The target is the RNA-binding protein KhpA from Katanobacteria, or one domain of it. Its site is a largely helical surface, met here by an 86-residue helical minibinder.

Target sequence: MKEFIEYLIKQIVTRPEEVQVTDTFNEVDNTYNYRVTVSQDDMGLVIGKEGRTIKSIRALTRAKAIKDGVRINLELAEPEGKTEDADL

Starting binder: SNAARVEAFKNSGLDLANTLRDVAIREKREKGLPAAEARLKREQREATDGIVHIVSIKSSAKAVERVRNELEAQEKKNIEALRAAQ

Predicted starting complex, target first:
Amino acid sequence: MKEFIEYLIKQIVTRPEEVQVTDTFNEVDNTYNYRVTVSQDDMGLVIGKEGRTIKSIRALTRAKAIKDGVRINLELAEPEGKTEDADL
Amino acid sequence: SNAARVEAFKNSGLDLANTLRDVAIREKREKGLPAAEARLKREQREATDGIVHIVSIKSSAKAVERVRNELEAQEKKNIEALRAAQ
Repeated sequence: MKEFIEYLIKQIVTRPEEVQVTDTFNEVDNTYNYRVTVSQDDMGLVIGKEGRTIKSIRALTRAKAIKDGVRINLELAEPEGKTEDADL
Repeated sequence: SNAARVEAFKNSGLDLANTLRDVAIREKREKGLPAAEARLKREQREATDGIVHIVSIKSSAKAVERVRNELEAQEKKNIEALRAAQ
């Protein structure tokens, strides 16, 4: 699943090398949580107009989750405001 | 290449549609054909629209139309298979 999500996102963004997908397992609800991080400049591309692109990504991952017999949640990491530390 | 990328997306769409068909066949046994068919139609169309949208980002209109046509043809085959399944 993680590799599938990475593949989808990398086909959309301008900086595929900055794509990160982390997975965590929530034992309470038996769900894999996937958190996607992309370059800030690519956030708009991943979301798309009126969220159409991220909705398409979620639909495809949902269909694959059914195939794999798993429960998943997919979220796009918000930039936590720009870090105020300088780029050095 | 772009042609290989488009083919891979198309194949992913076909695999997802066939998975959704197999799930719907099991649902038919539990809840009957009308519920299973309605769900399969909706889920297949959502997956097809998703693939087509992602392919459209960096691909020609001709490539997009070809992928859409193949996935929609598979949707129809999968509905017929659901109706015929025991």

The site comprises target F4, Y7, L8, Q11, I12 and loop residue V13, together with helical residues from R52 to K67. Binder helices 1 and 2 lie against it. All structures and effects on binding described here are computed rather than measured. Each round mutates the best design so far and is compared with it.

Round 1 combines D15→F in helix 1 with G50→W in helix 2. D15 grazes target K67, and G50 grazes target S56 and L60. Predicted binding is far worse than that of the starting design. The variant cannot be placed reliably, and neither mutation can be blamed alone, although tryptophan may be too bulky for the space beside glycine.

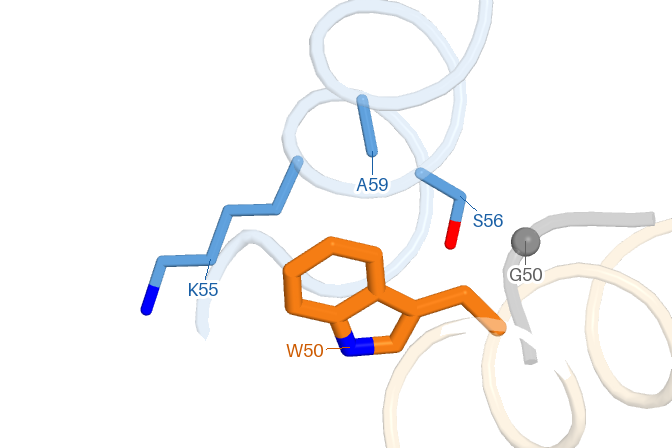
G50→W near target K55, S56 and A59, with the old side chain gray, the new one orange and target residues blue. Here and below, any dashes link polar atoms that lie close in one sampled model; the discussion ignores those that don't recur across predictions.

Round 2 makes D15→P, near target K67, and L16→F, where leucine rests against target A63 and K64. The pair lowers predicted affinity. F16 additionally reaches target F4 and L60, but P15 makes no lasting contact and binder F9 loses target Q11. Proline, lacking a backbone NH, may distort helix 1.

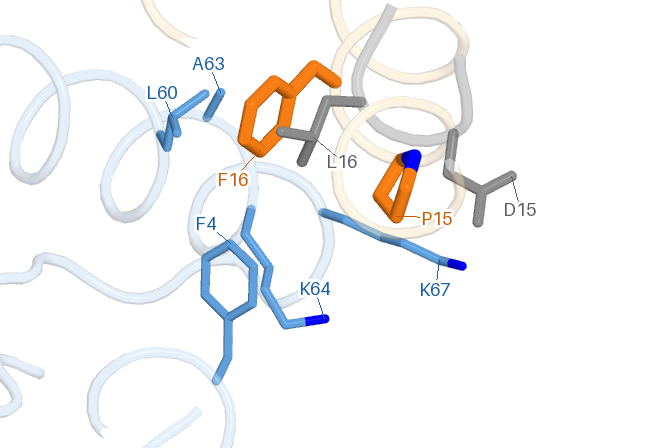
L16→F and D15→P with target F4, L60, A63, K64 and K67.

Round 3 tests G50→Y alone, opposite target S56 and L60. It would seem to leave computed affinity far lower. Again no dependable pose emerges, suggesting that an aromatic ring does not fit where helix 2 approaches the target.

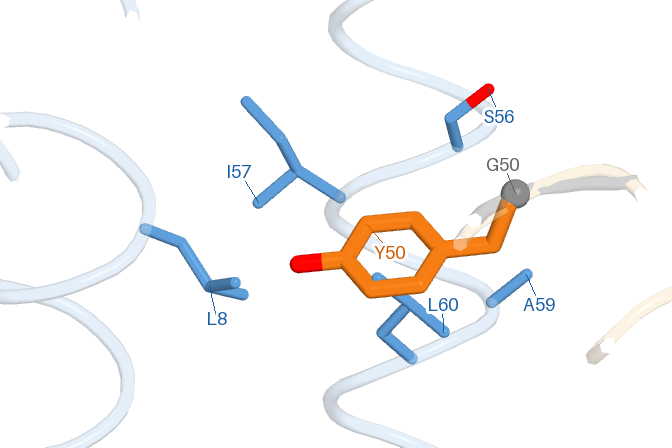
G50→Y, laid onto the earlier design's pose, with target S56, I57, A59 and L60.

Round 4 makes G50→A at the same spot beside target S56 and L60. Our model estimates a large boost in binding, and the mutation is carried forward. A50 packs against both residues, while binder L20 gains target I66 and binder V23 gains target K67. A methyl group probably fills a gap too small for a ring, and alanine also favors a helix more than glycine does.

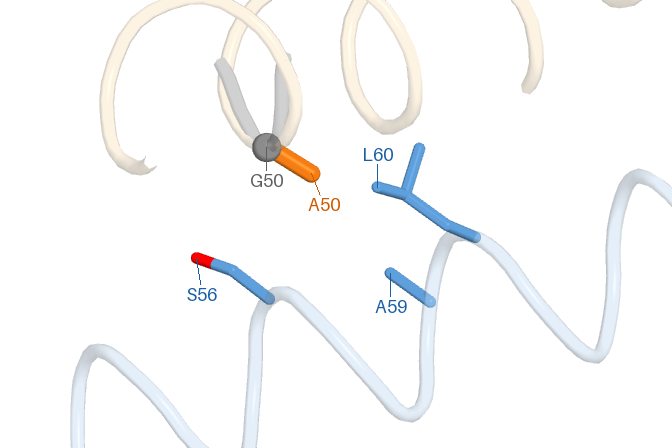
G50→A with target S56, A59 and L60.

Round 5 combines D15→I, L20→M and R39→I. D15 now has no stable partner, L20 rests on target I66, and R39 in helix 2 brushes that same residue. Together they produce a large loss in predicted binding. M20 shifts to target A63, I39 loses contact, and I15 only grazes target K67. Poorer coverage of target I66 may contribute, but the mutations are not separated.

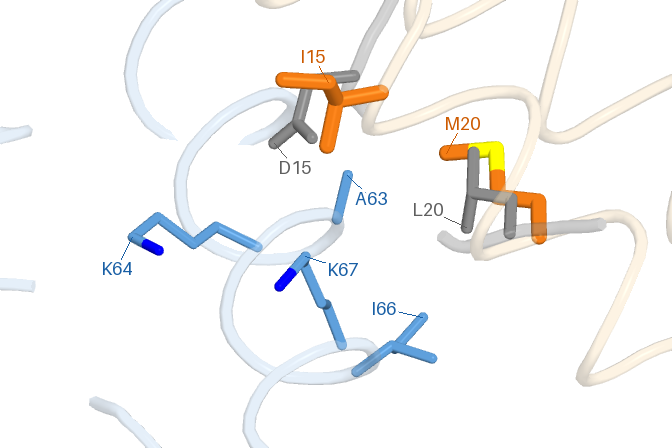
L20→M and D15→I with target A63, K64, I66 and K67.

Round 6 makes R29→K, H53→L and Q74→A. Of these, only H53 engages the target, packing against and hydrogen bonding to its R52 and T53. Modelled binding is far worse than that of the best design so far. L53 retains only packing with target T53. Binder L20, V23 and I54 also lose contacts, although D15 gains a salt bridge to target K67. Leucine's inability to replace the hydrogen bonds is a plausible cause.

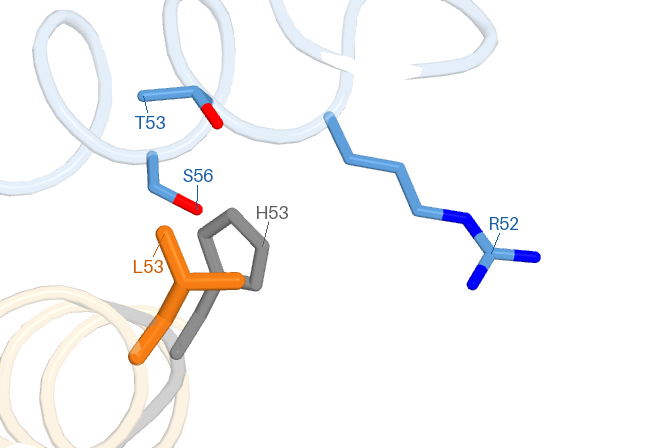
H53→L with target R52, T53 and S56.

Round 7 tests R5→Y in helix 1, where arginine lightly touches target Y7 and Q11. It keeps predicted affinity about the same and is not retained. Y5 packs against target Q11 while binder F9 stops doing so, apparently trading one contact for another.

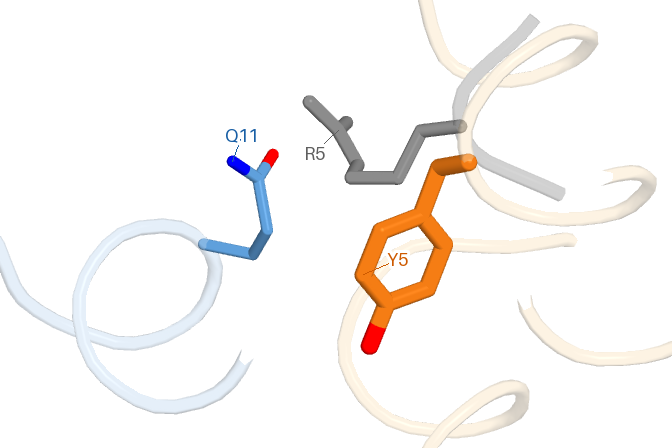
R5→Y with target Q11.

Round 8 combines F9→Q, I51→Y and K58→Q. F9 lies against target Y7, L8 and Q11, I51 against target L60, and K58 against target I12. The set appears to leave computed affinity lower. Q9 hydrogen bonds to target Y7 and Q11, Q58 to the backbone of target I12 and V13, and Y51 adds target L8. Binder D15 forms a salt bridge with target K64. The new polar contacts, which compete with water, may not repay the lost nonpolar packing.

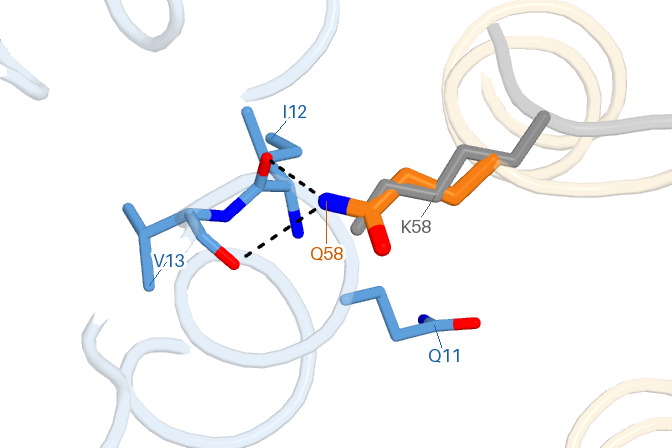
K58→Q with target Q11, I12 and V13.

Round 9 makes A8→F in helix 1, where alanine skims target Y7. Our model estimates diminished binding. F8 packs against target F4 and Y7, binder I54 gains target L8, and D15 pairs with target K67, which binder V23 no longer touches. These mostly added contacts do not explain the decline.

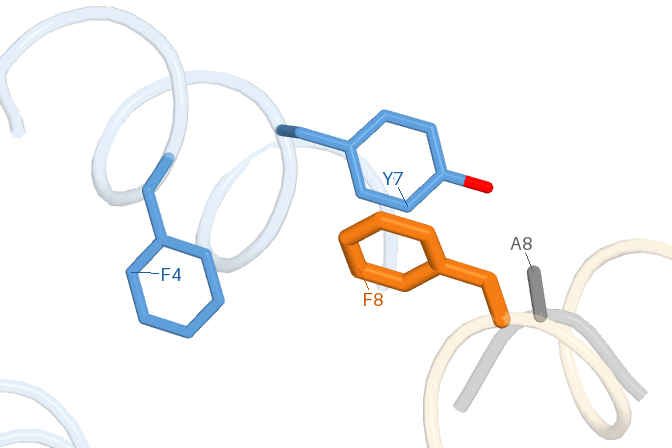
A8→F with target F4 and Y7.

Round 10 pairs R39→I with I54→S in helix 2. R39 brushes target I66, and I54 sits against target S56. They produce a large loss in predicted binding, and the complex cannot be modelled with confidence. Serine may remove useful nonpolar packing, but R39→I also appears in round 5 and could contribute to both losses.

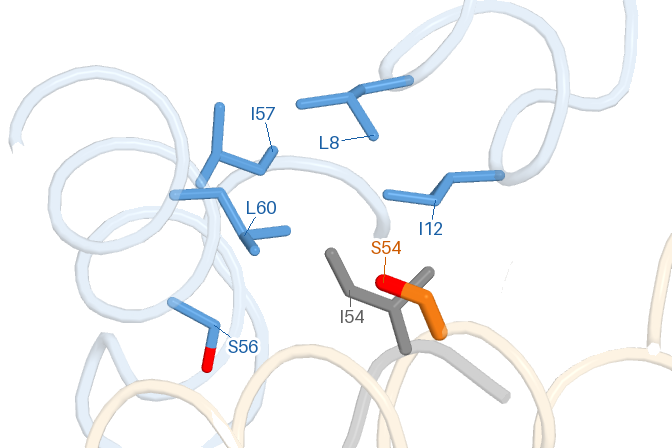
I54→S with target L8, I12, S56, I57 and L60.

Round 11 makes A8→G, K10→L and T19→G in helix 1. A8 skims target Y7, K10 has no regular partner, and T19 rests on target K67. Predicted binding is better than that of the best design so far, and all three are carried forward. G8 and G19 only graze target Y7 and K67, respectively, and L10 stays off the interface. Binder F9 loses target L8, and binder V23 loses target K67. The contacts do not account for the gain, and no single mutation can be credited.

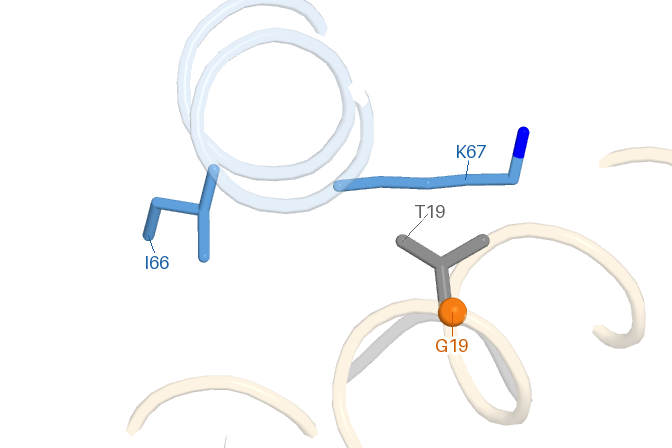
T19→G with target I66 and K67.

Round 12 tests A81→E in helix 3, where alanine has no persistent target contact. It keeps computed affinity essentially unchanged and is set aside. E81 also has no partner, which probably explains the tolerance.

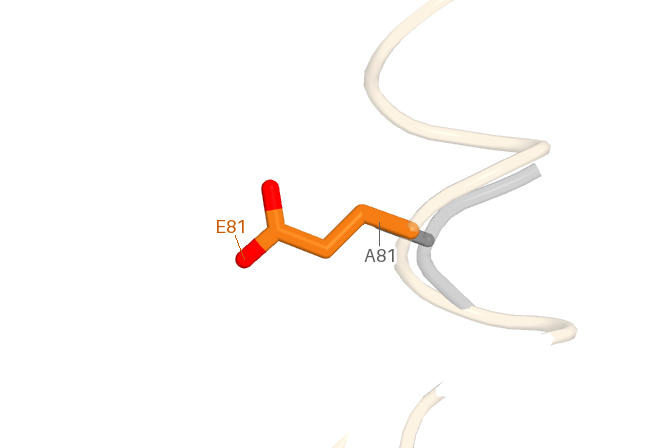
A81→E, with no target residue close enough to draw.

Round 13 pairs F9→L with A47→V. F9 lies against target Y7 and Q11, while A47 in helix 2 just reaches target L60 and A63. The pair would seem to leave predicted affinity higher, and both are kept. L9 retains target Q11, and both G8 and L9 form backbone hydrogen bonds to target Y7. Binder V47 and L16 now pack against target L60. Either the new bonds or better burial of that leucine could underlie the gain.

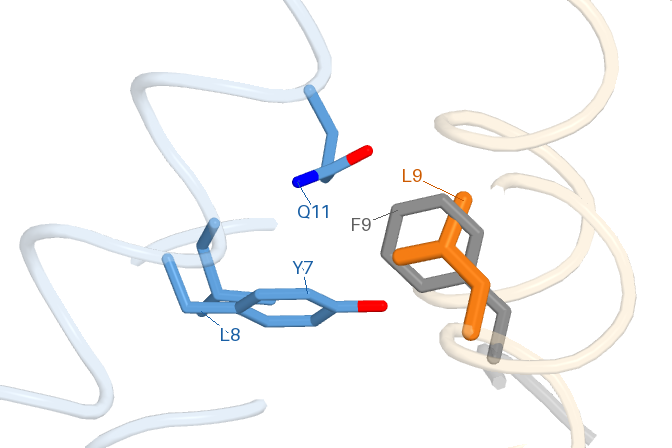
F9→L with target Y7, L8 and Q11.

Round 14 makes V47→M, replacing the valine on target L60. Our model estimates little change in binding, so valine stays. M47 adds target A63, binder E43 gains target I66, and binder H53 gains target S56. However, binder L16 leaves target L60 and binder I54 leaves target S56, so the longer side chain seems merely to redistribute packing.

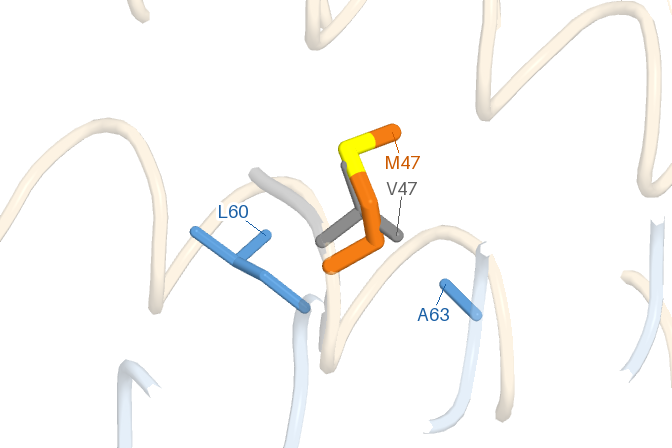
V47→M with target L60 and A63.

Round 15 combines A3→E and S12→I in helix 1. A3 has no stable contact, and S12 lightly touches target F4 and Y7. They produce no appreciable net change in predicted binding and are not kept. E3 remains unengaged. The new isoleucine packs against both target rings, but the backbone hydrogen bonds of binder G8 and L9 to target Y7 disappear, perhaps cancelling the benefit.

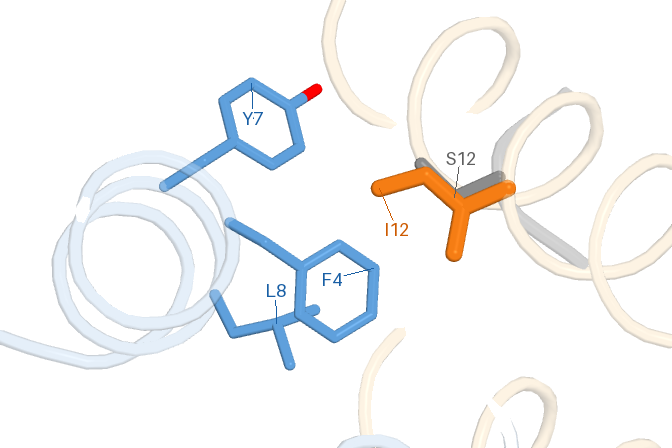
S12→I with target F4, Y7 and L8.

Round 16 tests S12→M alone, at the serine beside target F4 and Y7. Modelled binding is on par with that of the best design so far, and serine stays. M12 packs against target F4, Y7 and L8, but the same backbone hydrogen bonds are lost, consistent with a similar trade.

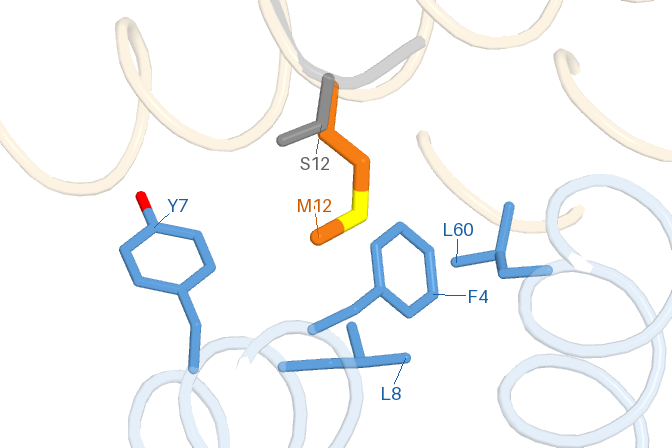
S12→M with target F4, Y7, L8 and L60.

The best design overall is that of round 13. It carries A8→G, F9→L, K10→L, T19→G, A47→V and G50→A, has a confidently modelled interface, and is predicted to bind far better than the start.

Final binder: SNAARVEGLLNSGLDLANGLRDVAIREKREKGLPAAEARLKREQREVTDAIVHIVSIKSSAKAVERVRNELEAQEKKNIEALRAAQ

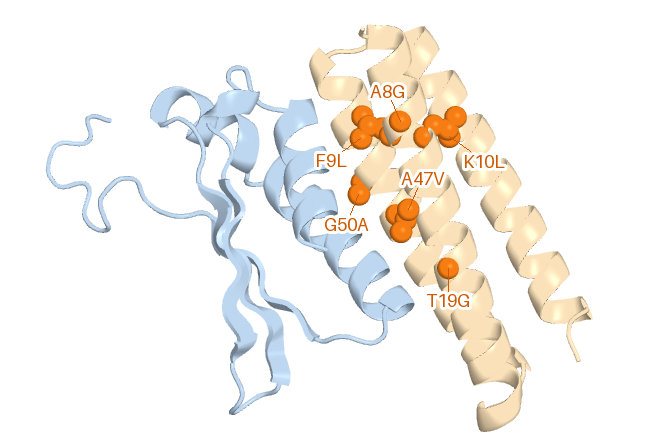
The final complex, with the target pale blue, the binder pale orange and side chains that differ from the start as orange spheres.

Against this target, the predictions favor closely fitted nonpolar packing around its L60, supplied by binder L16, V47, A50 and I51. The clearest preference is for alanine at binder position 50, where glycine seems too small and aromatic rings too large. On either side, binder L20 and V23 cover target I66, while binder I54 and I57 cover target I12.

Polar contacts complete the modelled interface. Binder H53 hydrogen bonds to target T53, and binder E46 forms a salt bridge with target R62. Binder R5 and K58 reach the backbone of target Q11 and V13, respectively, and binder G8 and L9 make backbone hydrogen bonds to target Y7.

The predictions disfavor aromatic bulk at binder positions 8 and 50. From combined mutations only, they also caution against proline within helix 1, leucine at 53, serine at 54 and isoleucine at 39. Larger side chains at binder position 12, or methionine in place of V47, bring no predicted benefit, so added packing appears most worth seeking where it leaves neighboring interactions intact.